Mutating a minibinder against a putative DNA polymerase beta domain protein

The target is a putative DNA polymerase beta domain protein region from Alphaproteobacteria.

Target sequence: MTDKADIFKKLSTMQDELDEFGIARIGLFGSYARGTPRSDSDIDMLVEFYETPGLIQLAELHIRLEESFGRRVDIATTQMLSADLKDNVLSEVIFDDKTSQA

Starting minibinder sequence: SLREIYKEIDVPDEALAEDARDLKKLYRDFLAAGFPISEEEREELRQKYDRAMDLLRRYRESGKKSKKLKAEAYVAIHPAITMILRLIRENQ

In silico complex, binder last:
């Protein structure tokens, strides 16, 4: 995975699994969203669930995403961000555009 | 990272308690199953578990009033659960 378009393409191939996890939206932030990843950069994902997840559910998603992408994924959830950090993350996040999945 | 993002977590105490119970059960069941993991992996998991339990205890002792301790406990539970689930998958 070398850029955000590749990441979103991969996410589109697992949409049924993401739906089963109860994910309403998923987006990128951090170095991949800014276009400045290093070769060893983690993929920073912001996940919005329909309902606040338990930590087993979150850990299962975490493992599945790392398995799919073959590298470290760092997950934040919109339900659990502080108000200050939420504004900062949301200002840079690039959400998966459903029209690009066609 | 998760540590910075969850610095001030707004998670209900009941949700934290449920996650703590889940970790305790998962850790107990994992050890009882006898998976063939390395001593290094076993010690790393023990350290993650012990850290989560210590932070949960300190949160309770604060009268459940310290948002910082709540956030630290929540953040510590996640990697412990993740490690257990990953070890199970690797040894199936």
């Amino acid at each position: 995975m070398t850029d955000k378009a590749d990441i979103f393409k991969k996410l589109s191939t697992m949409q049924d699994e993401l739906d089963e996890f109860g994910i309403a939206r998923i987006g990128l932030f951090g170095s991949y969203a800014r276009g400045t990843p290093r070769s060893d950069s983690d993929i920073d994902m912001l996940v919005e669930f329909y309902e606040t997840p338990g930590l087993i559910q979150l850990a299962e998603l975490h493992i599945r995403l790392e398995e799919s992408f073959g590298r470290r994924v760092d997950i934040a959830t919109t339900q659990m961000l502080s108000a200050d950090l939420k504004d900062n993350v949301l200002s840079e996040v690039i959400f998966d555009d459903k029209t690009s999945q066609a | 990272s998760l540590r910075e993002i969850y610095k001030e977590i707004d998670v209900p105490d009941e949700a934290l308690a449920e996650d703590a119970r889940d970790l305790k059960k998962l850790y107990r069941d994992f050890l009882a199953a006898g998976f063939p993991i390395s001593e290094e992996e076993r010690e790393e998991l023990r350290q993650k578990y012990d850290r989560a339990m210590d932070l949960l205890r300190r949160y309770r002792e604060s009268g459940k009033k310290s948002k910082k301790l709540k956030a630290e406990a929540y953040v510590a539970i996640h990697p412990a659960i993740t490690m257990i689930l990953r070890l199970i998958r690797e040894n199936q």

All structures and binding outcomes described here were computed, not measured.

The first candidate changed the binder's Leu2 to Ile and Glu8 to Arg in helix 1, and Arg86 to Lys in helix 4. Leu2 had rested on target Ile75, Glu8 had grazed target Ser82, and Arg86 had lain against target Ile63 while forming a salt bridge with target Glu66. Predicted affinity fell, so the starting sequence remained the working design, the base for further mutations. Ile2 reached more of the target, including Phe29 and Asp74, Arg8 made only glancing contact, and Lys86 kept the salt bridge. Binder Ile81 lost touch with target Ala59, but the contacts offered no clear explanation.

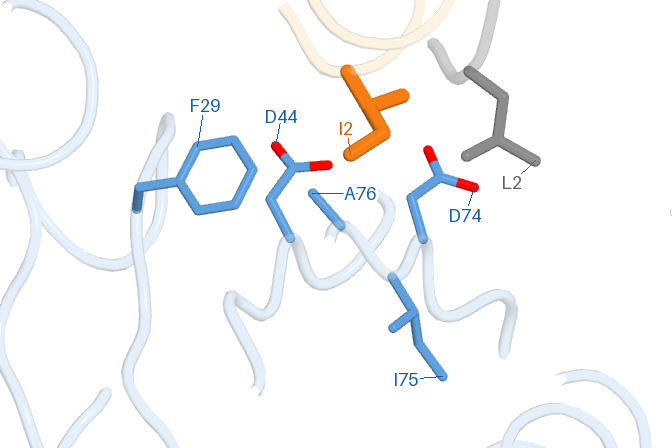
Leu2 to Ile near target Phe29, Asp74 and Ile75, with the old binder laid onto the new pose, the old side chain in gray, the new one in orange and target residues in blue. The close-ups each come from a single predicted structure, whose polar contacts are dashed; the discussion ignores those that don't recur across predictions.

The next candidate paired Tyr6 to Gln with Arg86 to His. In helix 1, Tyr6 had leaned on target Ala76 and Met80 and hydrogen bonded to the backbone of target Thr77, while Arg86 had held target Ile63 and Glu66. The result was a large predicted loss, and the binder could not be placed reliably. Glutamine lacks tyrosine's broad ring, and histidine is shorter than arginine and mostly uncharged, so either could have been responsible.

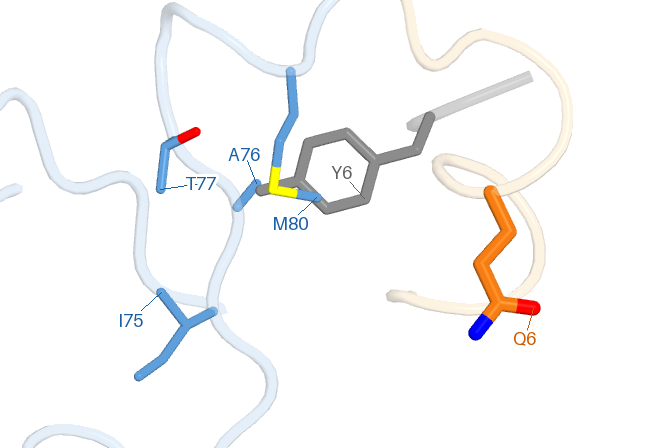
Tyr6 to Gln beside target Ala76, Thr77 and Met80.

Asp22 to Glu, in helix 2, was then combined with Arg86 to Ile. Asp22 had touched target Ile56, and Arg86 was the partner of target Glu66. This pair was computed to be strongly unfavorable. Glu22 lay against target Leu55 instead, and Ile86 kept the contact with target Ile63 but could form no salt bridge. A nonpolar side chain may be a poor neighbor for that glutamate, although the shift at position 22 could also have contributed.

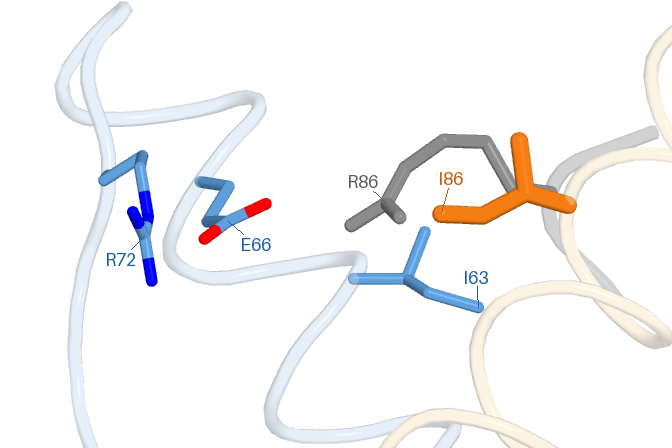
Arg86 to Ile with target Ile63, Glu66 and Arg72.

Another candidate carried Asp19 to Leu in helix 2 and Leu85 to Met in helix 4. Asp19 had sat against target Leu55 and hydrogen bonded to its backbone, and binder Leu85 had covered target Ala59. Predicted affinity fell sharply, and no dependable binding arrangement emerged. Leucine at 19 added bulk close to the target backbone, while methionine at 85 replaced a branched side chain with a more flexible one. Their effects could not be separated.

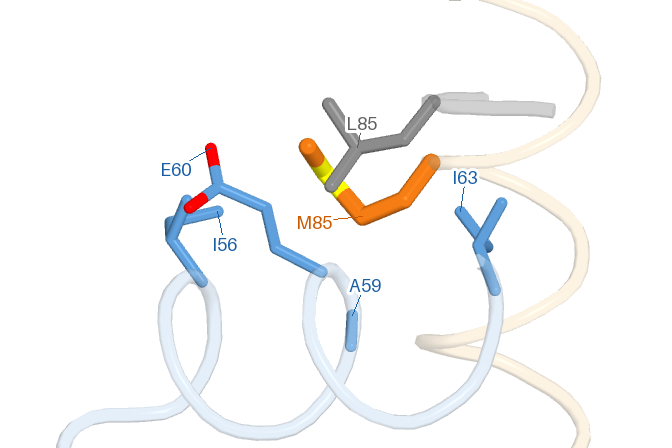
Binder Leu85 to Met among target Ile56, Ala59, Glu60 and Ile63.

Glu8 to Arg, Ile9 to Met and Arg89 to Trp were tried together. Glu8 and the loop residue Ile9 had only brushed target Ser82 and Met80, respectively, whereas Arg89 in helix 4 had lain on target Ile63 and paired with target Glu67. A large predicted loss followed, with the binder's position left uncertain. Replacing a flexible, charged side chain at 89 with a bulky ring was one plausible cause.

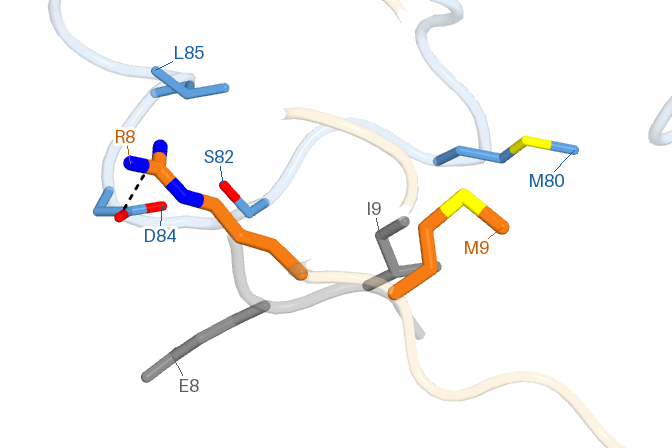
Glu8 to Arg and Ile9 to Met near target Met80, Ser82, Asp84 and Leu85.

The following candidate changed Leu2, which touched target Ile75, to Tyr, and Arg89, which touched target Ile63 and Glu67, to Val. It was computed to be highly unfavorable and gave no trustworthy pose. Tyrosine may have been too large for the space by the target's strands, and valine had neither arginine's reach nor its charge.

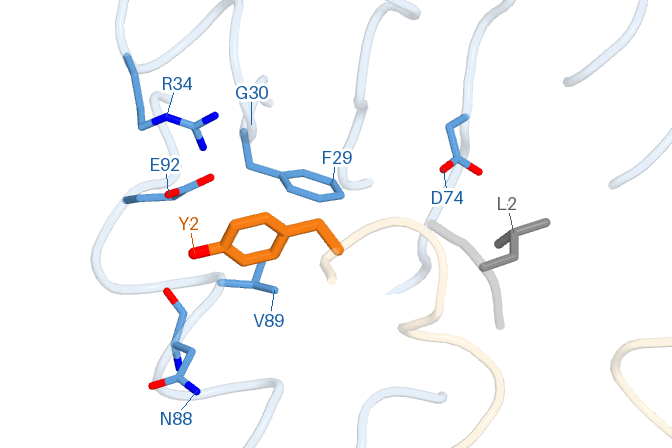
Leu2 to Tyr near target Phe29, Arg34 and Asp74, with the variant laid onto the earlier design's pose.

Next came Ala15 to Leu in helix 2 and Ile77 to Met in helix 4. Ala15 had made no consistent contact, and Ile77 had rested on target Leu55. Predicted affinity rose, and both mutations entered the working design. Leu15 reached target Thr52, while Met77 stayed on target Leu55. Helix 4 also settled differently: binder Thr82 traded target Ile63 for Ala59, binder Leu85 picked up target Glu60, and binder His78 lost target Leu58. The added nonpolar contact at 15 and the more pliable side chain at 77 may both have helped.

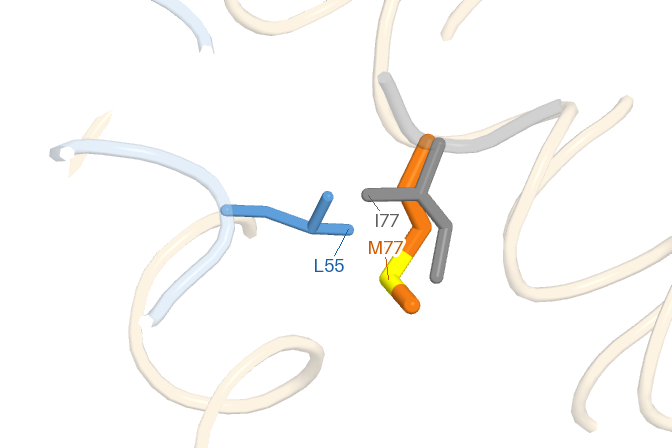
Ile77 to Met beside target Leu55.

Arg3 to Tyr was then tested with Met77 to Arg. Arg3, in helix 1, had no regular partner on the target, and Met77 lay against target Leu55. The candidate showed a large predicted loss and could not be positioned with confidence. Pressing a charge against a leucine is usually costly, which made Arg77 the likelier cause, though it was not tested alone.

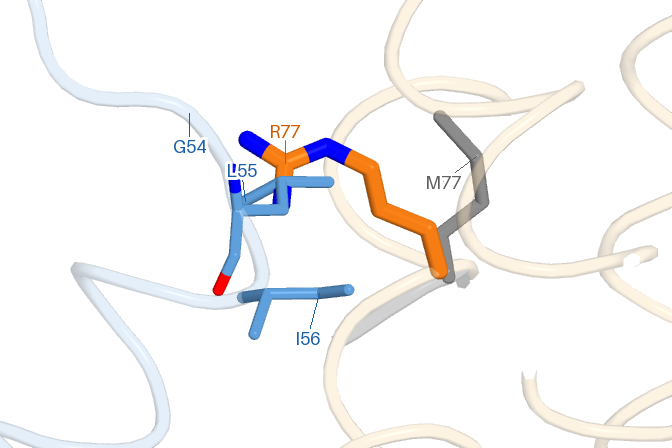
Met77 to Arg near target Gly54, Leu55 and Ile56, with the variant laid onto the earlier design's pose.

The next candidate made the mutations Lys7 to Glu, Glu8 to Asn and His78 to Phe. Lys7 had no lasting contact, Glu8 skimmed target Ser82, and His78 in helix 4 touched target His62. The set was computed to be favorable and was carried forward whole. Phe78 spread across target Leu58, Ala59 and His62, and Asn8 met target Leu85, while Glu7 still had no steady partner. In helix 1, Glu4 took over from Ile5 against target Leu85, and Leu2 gained target Phe29. A nonpolar ring probably suited the largely hydrophobic helix face better than histidine, but the credit belonged to the set.

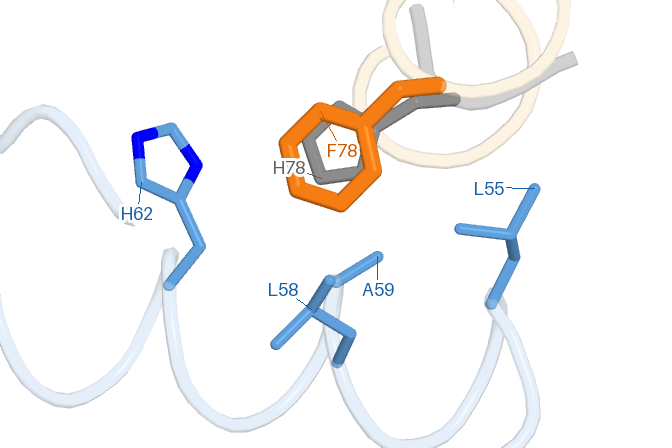
His78 to Phe with target Leu55, Leu58, Ala59 and His62.

Leu2 to Ile returned, this time with Thr82 to Val in helix 4. By now Leu2 touched target Phe29 and Asp74, and Thr82 touched target Ala59. This brought a predicted gain, and the working design took on both mutations. Ile2 kept the same partners, while Val82 added target His62 and Ile63. Valine has nearly the shape of threonine, with a methyl in place of the hydroxyl, so it plausibly fitted the same space without burying a polar group. The contacts pointed to Val82, although Ile2 may have contributed.

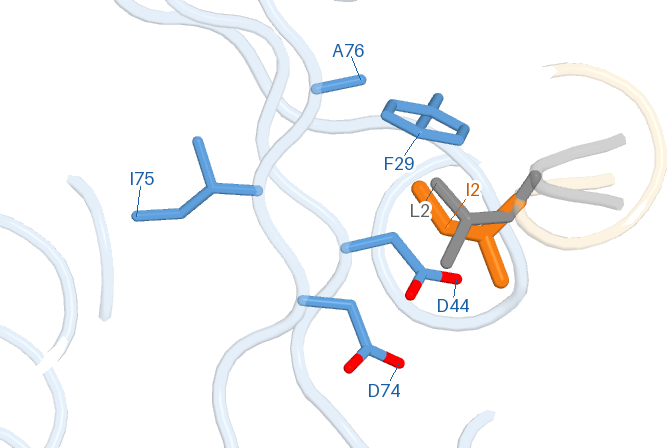
Leu2 to Ile with target Phe29, Asp74, Ile75 and Ala76.

Asn8 to Arg and Met77 to Phe followed. Asn8 had lain against target Leu85, and Met77 against target Leu55. Predicted affinity was essentially unchanged, and the working design stood. Both new residues kept those contacts, and Arg8 added a salt bridge to target Asp84, while binder Asp10 lost target Ser82. Exposed salt bridges often add little because water competes for both charges. Position 77 appeared to accept differently shaped hydrophobic side chains.

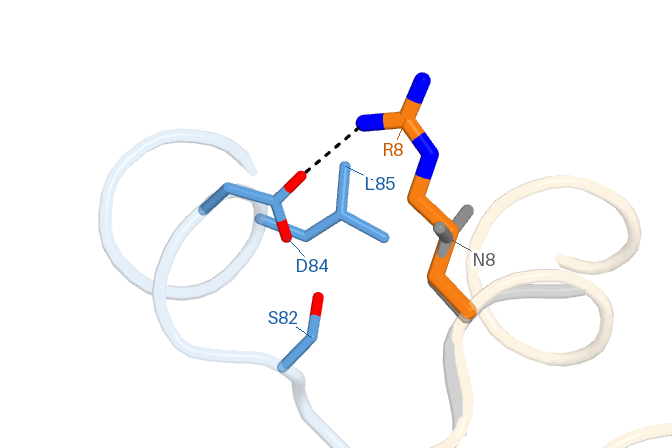
Asn8 to Arg near target Ser82, Asp84 and Leu85.

A further candidate changed Leu15 to Lys and Phe78 to Tyr. Leu15 had touched target Thr52, and Phe78 had covered target Leu58, Ala59 and His62. The pair was computed to be unfavorable. Lys15 stayed on target Thr52 and hydrogen bonded to the backbone of target Pro53. Tyr78 hydrogen bonded to target His62 instead of packing against it, and binder Val82 lost that histidine too. The new hydrogen bonds may not have repaid the cost of stripping water from polar groups and loosening the packing.

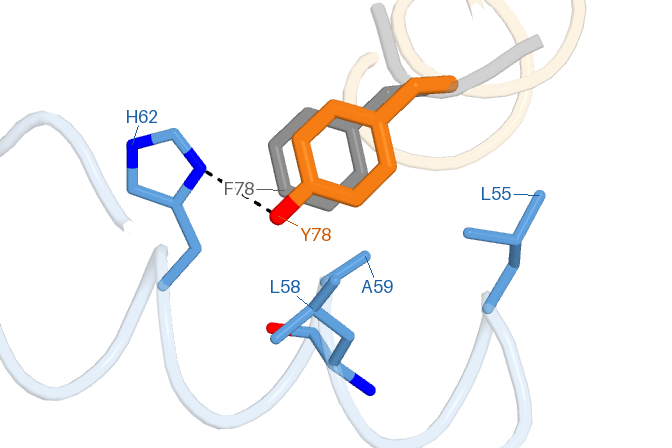
Phe78 to Tyr with target Leu55, Leu58, Ala59 and His62.

Asn8 to Arg was also tried with Asp19 to Asn and Arg86 to Lys. Asn8 had touched target Leu85, Asp19 had contacted target Gly54 and Leu55 with a hydrogen bond to the latter's backbone, and Arg86 had engaged target Ile63 and Glu66. There was no clear predicted gain or loss, and the mutations were set aside. Arg8 again paired with target Asp84, and Asn19 kept the hydrogen bond. Lys86 stayed on target Ile63 but made no salt bridge. Unless Arg8 compensated, neither that bridge nor the charge at 19 was essential.

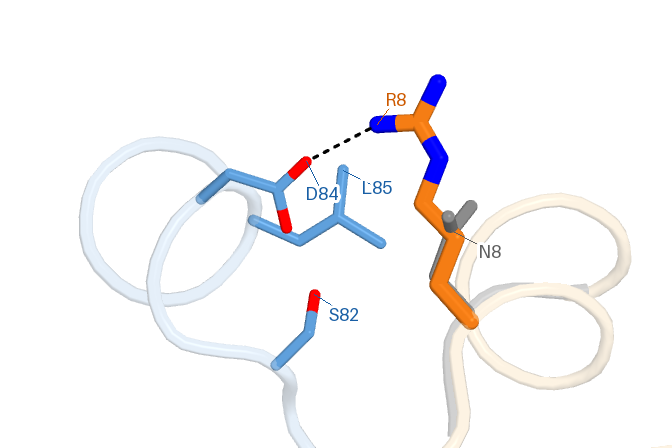
Asn8 to Arg alongside target Ser82, Asp84 and Leu85.

Ile9 to Leu was then combined with Asp19 to Ala. Ile9 now rested on target Met80, and Asp19 made its hydrogen bond to the backbone of target Leu55. Predicted affinity held about level, leaving the working design as it was. Leu9 stayed on target Met80, and Ala19 still touched target Leu55 without the hydrogen bond. Other contacts rearranged, with binder Phe78 replacing Met77 on target Leu55. The hydrogen bond thus seemed dispensable, suggesting that the earlier loss with Leu19 came from its bulk or from the accompanying Met85.

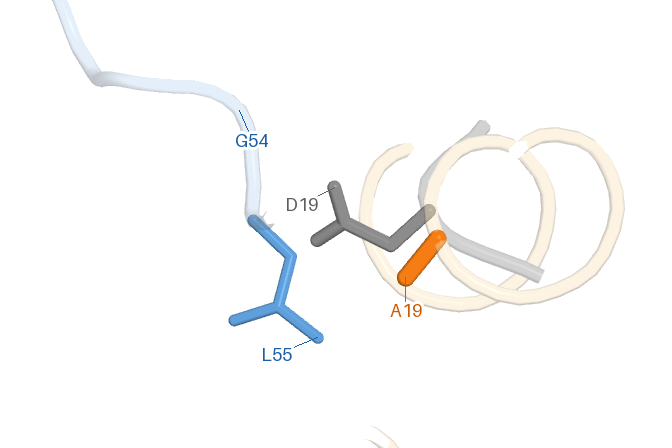
Asp19 to Ala beside target Gly54 and Leu55.

The next candidate carried Phe78 to Asn and Arg86 to Phe. Phe78 had spanned target Leu58, Ala59 and His62, and Arg86 had contacted target Ile63 and Glu66. Predicted affinity fell steeply. Asn78 only grazed target Ala59, and Phe86 touched target Ile63 with no charge to offer Glu66. Binder Val82 and Arg89 also lost contacts along this target helix. A small polar residue at 78 probably left the hydrophobic surface uncovered, and the ring at 86 may have compounded the problem.

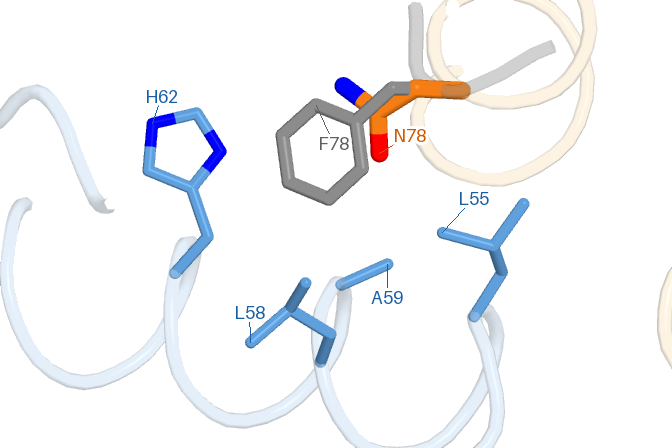
Phe78 to Asn with target Leu55, Leu58, Ala59 and His62.

Glu4 to Leu, in helix 1, was paired with Ile81 to Gln, in helix 4. Glu4 had touched target Leu85, and Ile81 had nestled among target Leu55, Ile56 and Ala59. The outcome was a large predicted loss. Leu4 made only fleeting contact with target Met80, and Gln81 lost target Ala59. The binder shifted on the target, with its Ile2 and Ile5 both leaving target Phe29. A polar amide in the middle of the hydrophobic patch was a likely cause, though Leu4 could have shared the blame.

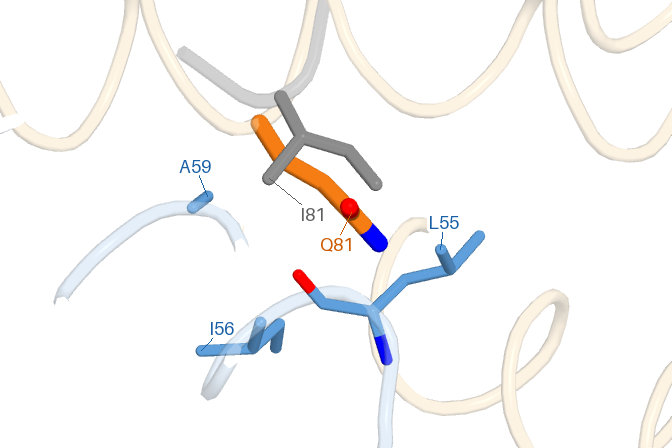
Ile81 to Gln with target Leu55, Ile56 and Ala59.

The best design overall carried Leu2 to Ile, Lys7 to Glu, Glu8 to Asn, Ala15 to Leu, Ile77 to Met, His78 to Phe and Thr82 to Val. Its predicted affinity was far above that of the starting design, and its interface was modelled with confidence.

Final sequence: SIREIYENIDVPDELLAEDARDLKKLYRDFLAAGFPISEEEREELRQKYDRAMDLLRRYRESGKKSKKLKAEAYVAMFPAIVMILRLIRENQ

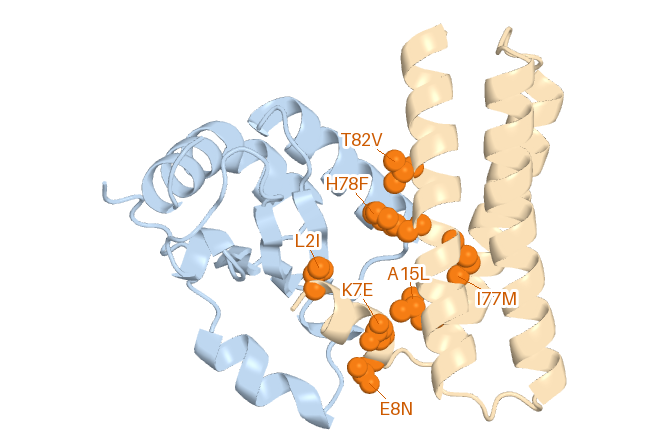
The whole final complex, with the target in pale blue, the binder in pale orange and the side chains that differ from the start as orange spheres.

Above all, the predictions favor hydrophobic cover for the target helix bearing Leu55, Ile56, Leu58, Ala59, His62 and Ile63. Binder helix 4 supplies it with Met or Phe at 77, Phe at 78, Ile at 81, Val at 82 and Leu at 85, supported by Tyr74. From helix 2, Leu15 extends the cover to target Thr52, while position 19 tolerates Asp, Asn or Ala. On a second patch, the favored binder residues are Ile2 and Ile5 against target Phe29, Tyr6 hydrogen bonded to the backbone of the target strand, and Ile or Leu at 9 against target Met80. Near target Glu66 and Glu67, the predictions favor long, positively charged side chains at binder positions 86 and 89, even though the individual salt bridges did not always persist.

Because every candidate combined mutations, the warnings are inferences. The predictions argue against introducing polar or charged groups at binder positions 77, 78 and 81, against uncharged replacements at 86 and 89, and possibly against a large ring at 2. They also give little reason to chase extra hydrogen bonds or exposed salt bridges, especially at the expense of close nonpolar packing.